The target was a DUF3806 domain-containing protein from Desulfatibacillum, possibly a single domain of it: MIKNISESMKEYAEMAVQFAKNFFDADLDYSEDSLQKVDEVISAYRSGQVFDPKELTPEQEEDLWVFSKMIGGYVGEVIIRNLGGNWYTRKLDDLNLTIVLQIADQVEGSPPDMVFQCMTEPFRTVEAFYEEAKKSLSVH

The starting design was an 80-residue minibinder: MSRISYRVLERWWRRFGEKALDLIAFILEQPPDELAPPAEVLAFLQRIARRRGLSPEFRRKADASARELRRRVREEARRR

This is the structural model for those sequences.
């Protein structure tokens, strides 16, 4: 039986909750405030490994994408609960898909891709991504 | 796009020790489509369960996870 992308991303989000609790004793409750804890988890997970973004090994890349889908799923579910939105996949070519969260007609992004960027570019944060999403929805 | 393979689980186990077992058990109860083939995960659990010096609680959790995973492997085989 094939799961749709929304079901899959909810499961990844639940894996993130267990990941954060078990490895970092962080309680993720799907609140907006929990995104600060997500950034702390990202920082802690990154600092416990030696990453060179210019020379990622296949194992590091595998670890980064697994982590990015879990945490990105969680971030996306926080967005959905507070701002709305729907998951979908975008086919880039025969072999590549991007997981996208659309929160309004002209407002979309990829929480998994953003988390990957947080792991490779430490100045990026999930909180900043969320604030940009909120600003994009404001018409004031 | 990478799957959650036994190699990812093994690296988590090496870094986080017995804490990784609770997460692995959770993953086995809620299988995402991209989860590593259950047979690979079962082999990993059997390998770590044979290590000396494990706490009795950790060994019980590993055995429980292996039983559930073995059930899934049998179920997948019937569907083929």
């Amino acid at each position: 039986m094939i799961k749709n992308i929304s079901e899959s991303m909810k499961e990844y989000a639940e894996m993130a909750v267990q990941f954060a609790k078990n490895f970092f004793d962080a309680d993720l409750d799907y609140s907006e405030d929990s995104l600060q804890k997500v950034d702390e988890v990202i920082s802690a997970y990154r600092s416990g490994q030696v990453f060179d973004p210019k020379e990622l090994t296949p194992e590091q890349e595998e670890d980064l994408w697994v982590f990015s889908k879990m945490i990105g799923g969680y971030v996306g579910e926080v967005i959905i609960r507070n701002l709305g939105g729907n998951w979908y996949t975008r086919k880039l070519d025969d072999l590549n898909l991007t997981i996208v969260l659309q929160i309004a007609d002209q407002v979309e992004g990829s929480p998994p891709d953003m988390v990957f960027q947080c792991m490779t570019e430490p100045f990026r944060t999930v909180e900043a991504f969320y604030e940009e999403a909120k600003k994009s929805l404001s018409v004031h | 796009m990478s799957r959650i393979s036994y190699r990812v689980l093994e690296r988590w186990w090496r870094r986080f020790g017995e804490k990784a077992l609770d997460l692995i058990a959770f993953i086995l109860e809620q299988p995402p489509d991209e989860l590593a083939p259950p047979a690979e995960v079962l082999a990993f659990l059997q390998r770590i369960a044979r290590r000396r010096g494990l706490s009795p609680e950790f060994r019980r959790k590993a055995d429980a996870s292996a039983r559930e995973l073995r059930r899934r492997v049998r179920e997948e085989a019937r569907r083929r």

The site was mostly helical. The target's Met15, Phe19, Phe23, Phe24, Tyr45, Val66 and Met70 formed a hydrophobic surface, bordered by the acidic Glu59, Glu62 and Asp63. The binder met it with its first two helices and nearby loops. All structures and binding effects described here were computed rather than measured. Each variant was made from the best design so far, the parent sequence, and compared with it.

The first variant combined R15I and K19L. Binder Arg15, in helix 1, had rested against target Tyr45 and hydrogen-bonded to the backbone of Ala44 and Tyr45, while Lys19, in helix 2, touched target Phe23. The variant was predicted to lose a great deal of affinity, and no reliable binding mode emerged. Isoleucine cannot make arginine's side-chain hydrogen bonds, although either swap could have contributed.

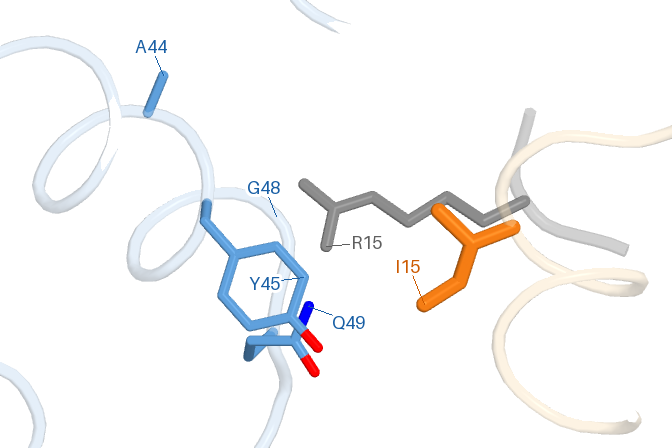
R15I beside target Ala44, Tyr45, Gly48 and Gln49, with the old side chain gray, the new one orange and target residues blue. These views use one predicted model apiece and draw its polar contacts as dashes; only those that persist from model to model count as bonds in the text.

R15F alone replaced the same backbone-binding arginine with an aromatic residue. Introduced into the parent sequence, it impaired modelled binding and left the binder's placement uncertain. A ring apparently could not substitute for hydrogen bonds.

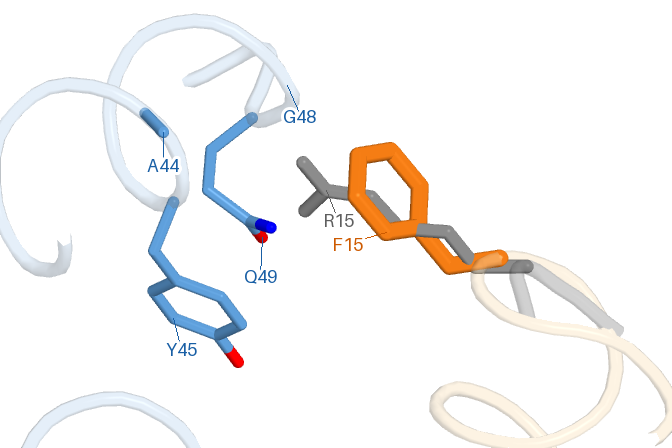
R15F beside target Ala44, Tyr45, Gly48 and Gln49.

F16K changed a helix 1 residue nestled among target Phe23, Phe24 and Tyr45. Computed binding moved sharply downward, with no dependable structure for the complex. Burying a charge among those rings was probably costly.

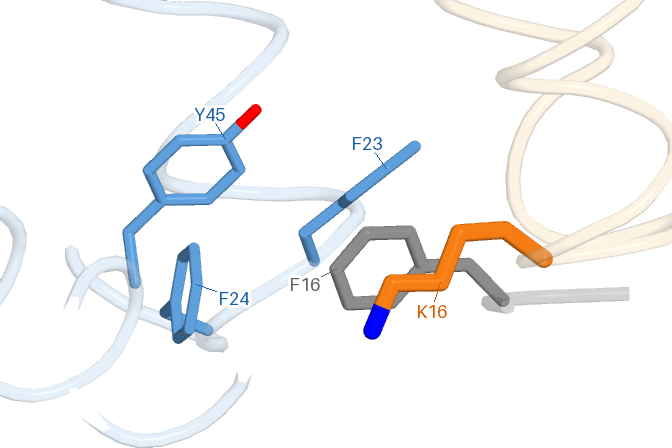
F16K beside target Phe23, Phe24 and Tyr45.

D22P altered a helix 2 aspartate that only grazed target Asn22. The variant was predicted to gain affinity and became the parent sequence. Proline settled against Asn22, while binder Met1 lost contact with target Ile99. Proline often disrupts helices, but here its compact ring may have offered a closer fit or stiffened a useful local shape.

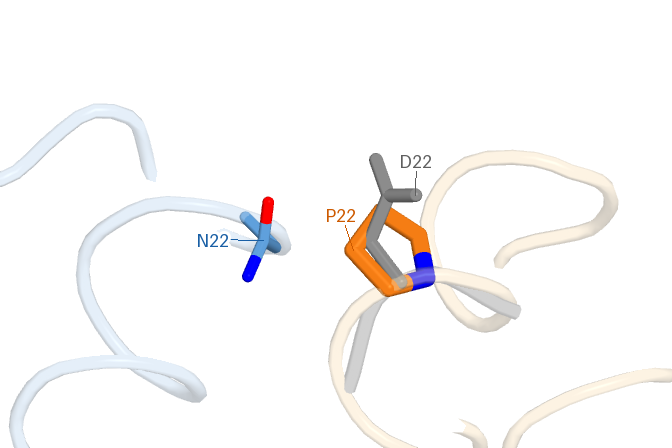
D22P beside target Asn22.

F16M was paired with E76I. Binder Phe16 had occupied the target's aromatic cluster, whereas Glu76, in helix 4, had no lasting target contact. Together the swaps severely impaired predicted binding, and no clear docking arrangement remained. Flexible methionine may have been a poor replacement for a flat ring, though an effect of E76I could not be excluded.

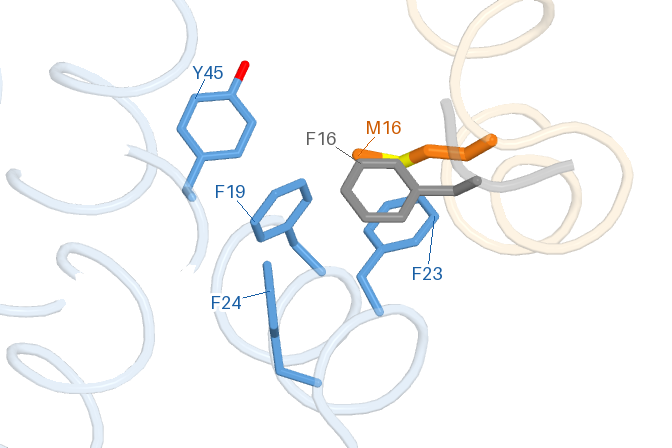
F16M beside target Phe19, Phe23, Phe24 and Tyr45.

V8Y and R15L both lay in helix 1, where Val8 touched target Glu62 and Val66, and Arg15 held the target backbone. Modelled binding fell steeply, and the complex was poorly defined. Tyrosine may have crowded the space that valine filled, and leucine again removed the arginine's hydrogen-bonding group.

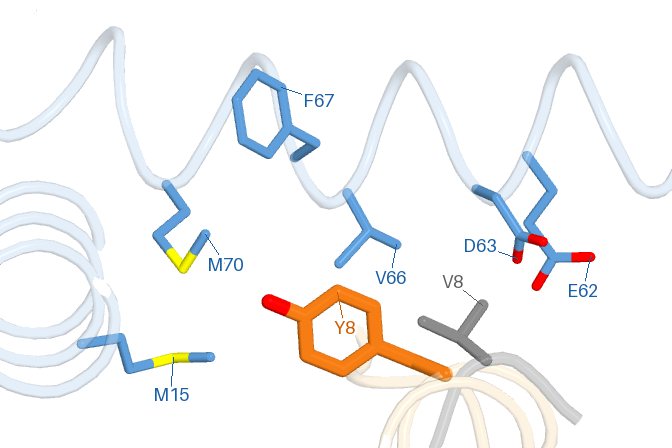
V8Y among target Met15, Glu62, Asp63, Val66, Phe67 and Met70.

F16R came with P32A, changing the ring that met target Phe23, Phe24 and Tyr45 and a loop proline with no regular target partner. The variant was predicted to lose much of its affinity and could not be placed reliably. All three variants lacking binder Phe16 had fared badly, suggesting a need for its ring, although only F16K was tested alone.

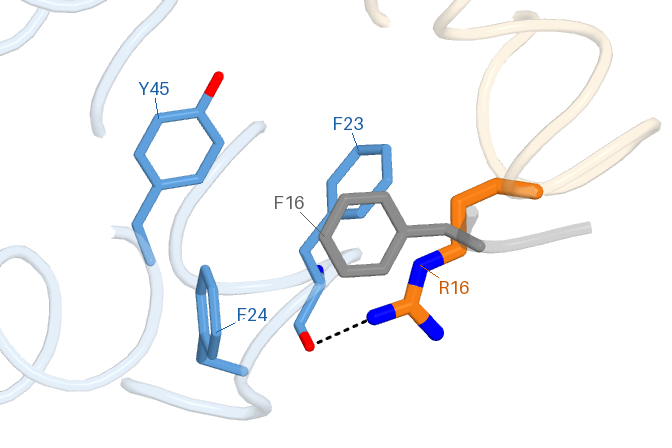
F16R beside target Phe23, Phe24 and Tyr45.

L23F and E34Y were tried together. Binder Leu23, in helix 2, lay against target Phe19 and Phe23, and the loop residue Glu34 brushed target Tyr12. The pair boosted computed binding and was carried forward. The new phenylalanine kept both aromatic neighbours and reached target Gln18, while Tyr34 met target Met15. Nearby contacts shifted, with binder Arg15 trading its hydrogen bond to target Ala44 for one to the Ser47 backbone. Broader coverage of hydrophobic surface probably helped, but neither swap was isolated.

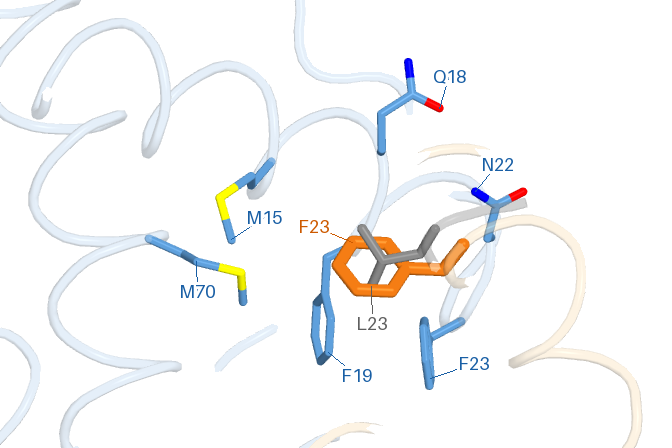
L23F among target Met15, Gln18, Phe19, Asn22, Phe23 and Met70.

K19R replaced a lysine that now only skimmed target Asn22 and Phe23. Predicted binding moved neither clearly up nor down, and the parent sequence stood. Arginine leaned on target Phe23 and formed a salt bridge with Asp25, whose benefit may have been offset by the cost of displacing water.

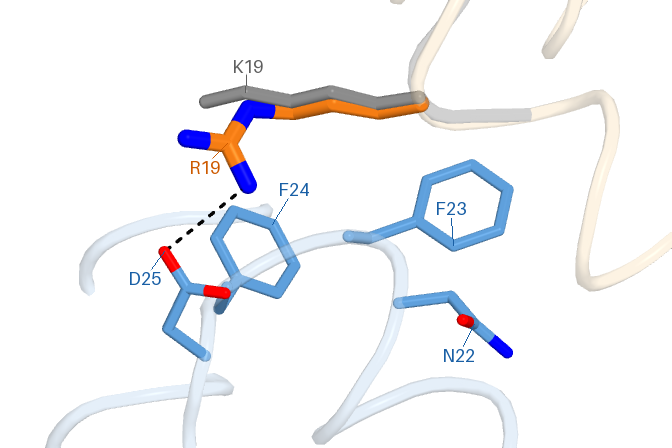
K19R beside target Asn22, Phe23, Phe24 and Asp25.

Y6D was combined with I27V. Tyr6, in helix 1, had no persistent target contact, while Ile27, in helix 2, touched target Met15. The variant was predicted to lose affinity. Neither new residue engaged the target steadily, so valine was plausibly too short to reach Met15, though the part played by Y6D was unresolved.

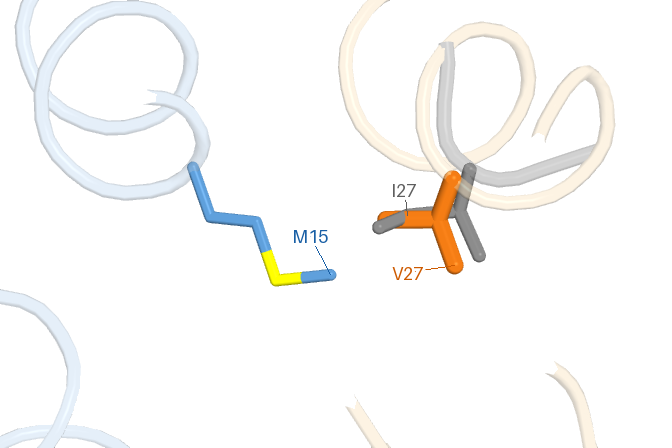
I27V beside target Met15.

Y6D then appeared with P31F, at a loop position that likewise lacked a steady target partner. These swaps greatly boosted modelled binding, and both entered the parent sequence. Asp6 still made no lasting contact, but Phe31 lay across target Glu11, Glu14 and Met15, and binder Arg15 recovered its contacts with target Ala44 and Tyr45. Since Y6D had accompanied both a loss and a gain, the likelier cause was the new ring, which could cover methionine and the nonpolar stems of the glutamates.

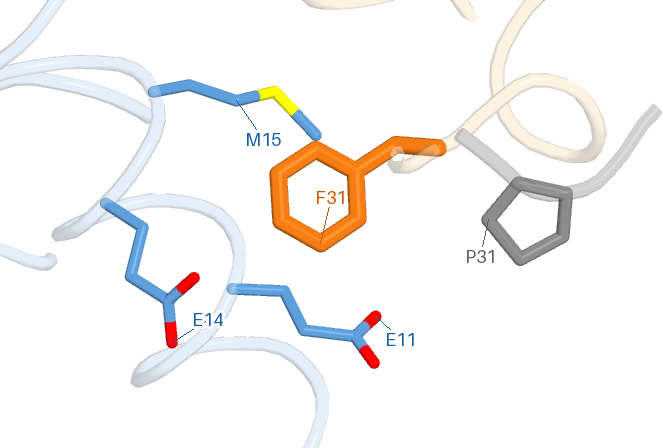
P31F beside target Glu11, Glu14 and Met15, with the old binder laid onto the new pose.

F26Y added a hydroxyl to a helix 2 ring resting on target Met15 and Gln18. Computed binding stayed about level, and the swap was not kept. Tyrosine hydrogen-bonded to the backbone of target Glu14 and retained Gln18 but left Met15, apparently an even exchange.

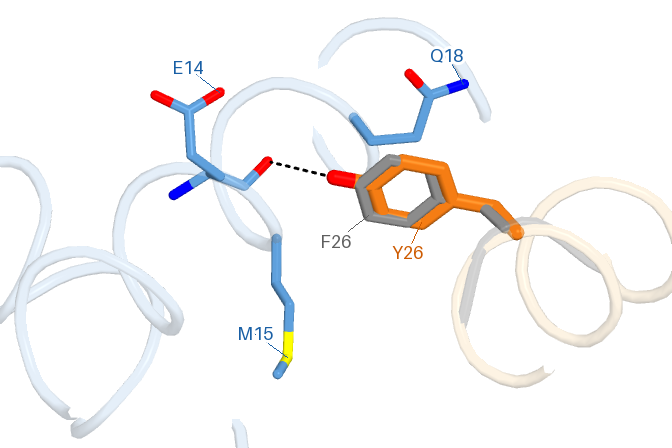
F26Y beside target Glu14, Met15 and Gln18.

I4L and F26P changed a loop isoleucine touching target Val66 and the same ring over Met15 and Gln18. The variant was predicted to suffer a large loss of affinity, with no convincing bound arrangement. Proline removed the ring and may have distorted helix 2, although I4L could have shared responsibility.

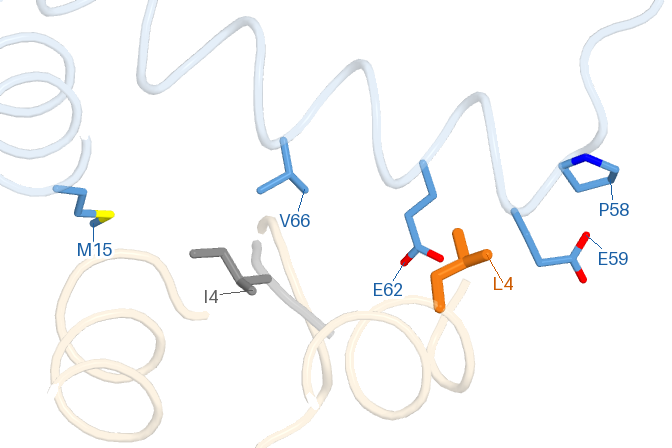
I4L near target Met15, Pro58, Glu59, Glu62 and Val66, with the variant laid onto the earlier design's pose.

A20V enlarged a helix 2 alanine in contact with target Phe23. The swap improved predicted binding and was retained. Valine met the same ring, probably filling the space more fully. Neighbouring Lys19 gained contacts with target Asn22 and Phe23, while some hydrophobic contacts elsewhere lapsed.

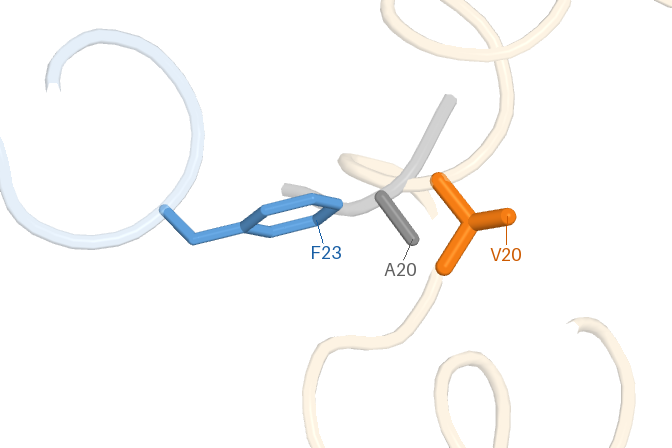
A20V beside target Phe23.

L45A shortened a helix 3 leucine that had no sustained contact with the target. Modelled binding dropped sharply. Alanine did not engage the target either, and the small shifts at the interface did not explain the result. The leucine may have supported the binder's own fold.

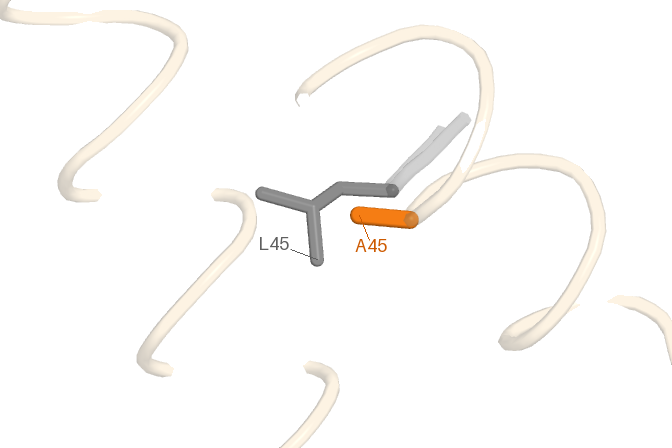
L45A in the binder, with no target residue close enough to be drawn.

K19R recurred in a setting where the lysine touched target Phe23 and hydrogen-bonded through its backbone to Asn22. The variant was predicted to keep roughly the affinity of the parent sequence and was not adopted. Arginine preserved those contacts and added hydrogen bonds to the backbone of both target residues. As before, competition with water may have left the extra polar contacts worth little.

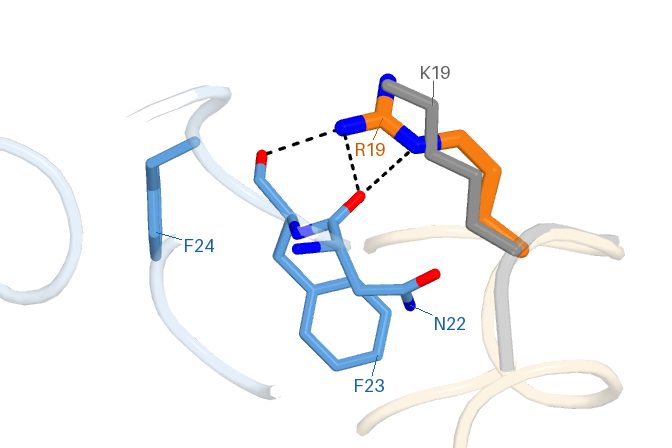
K19R beside target Asn22, Phe23 and Phe24.

The best design, predicted to bind far better than the start, carried Y6D, A20V, D22P, L23F, P31F and E34Y: MSRISDRVLERWWRRFGEKVLPFIAFILEQFPDYLAPPAEVLAFLQRIARRRGLSPEFRRKADASARELRRRVREEARRR

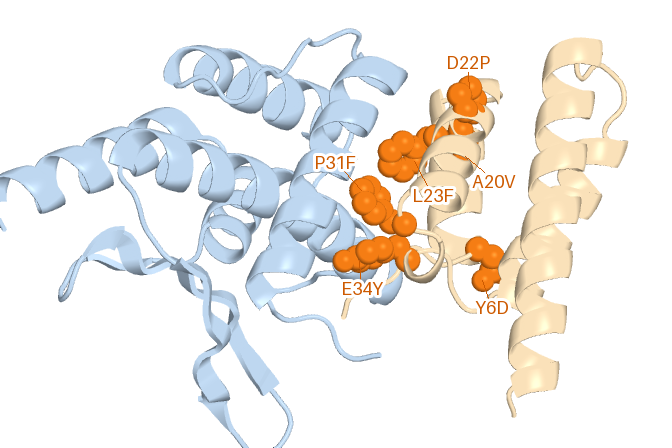
The final complex, with the target pale blue, the binder pale orange and side chains that differ from the start as orange spheres.

The predictions favored a binder with a broad, largely aromatic face. At its centre, Phe16 sat among target Phe23, Phe24 and Tyr45, alongside the binder's Val20 and Phe23 and its Trp12, which was never varied and met target Phe19, Val66 and Met70. Binder Phe26, Ile27, Phe31 and Tyr34 extended that face around target Met15, where large side chains with ample nonpolar surface seemed best suited. At the margins, the favored designs kept Arg15 to bind the target backbone and carried proline at position 22, while the untested Arg7 and Arg11 paired with the target's acidic patch.

The predictions disfavored variants that replaced binder Arg15 or Phe16, shortened Ile27 or Leu45, or placed tyrosine at position 8 or proline at 26, though several of these swaps were seen only in pairs. Extra polar contacts at positions 19 and 26 brought no clear computed benefit, whereas the predicted gains accompanied fuller nonpolar contact with the target.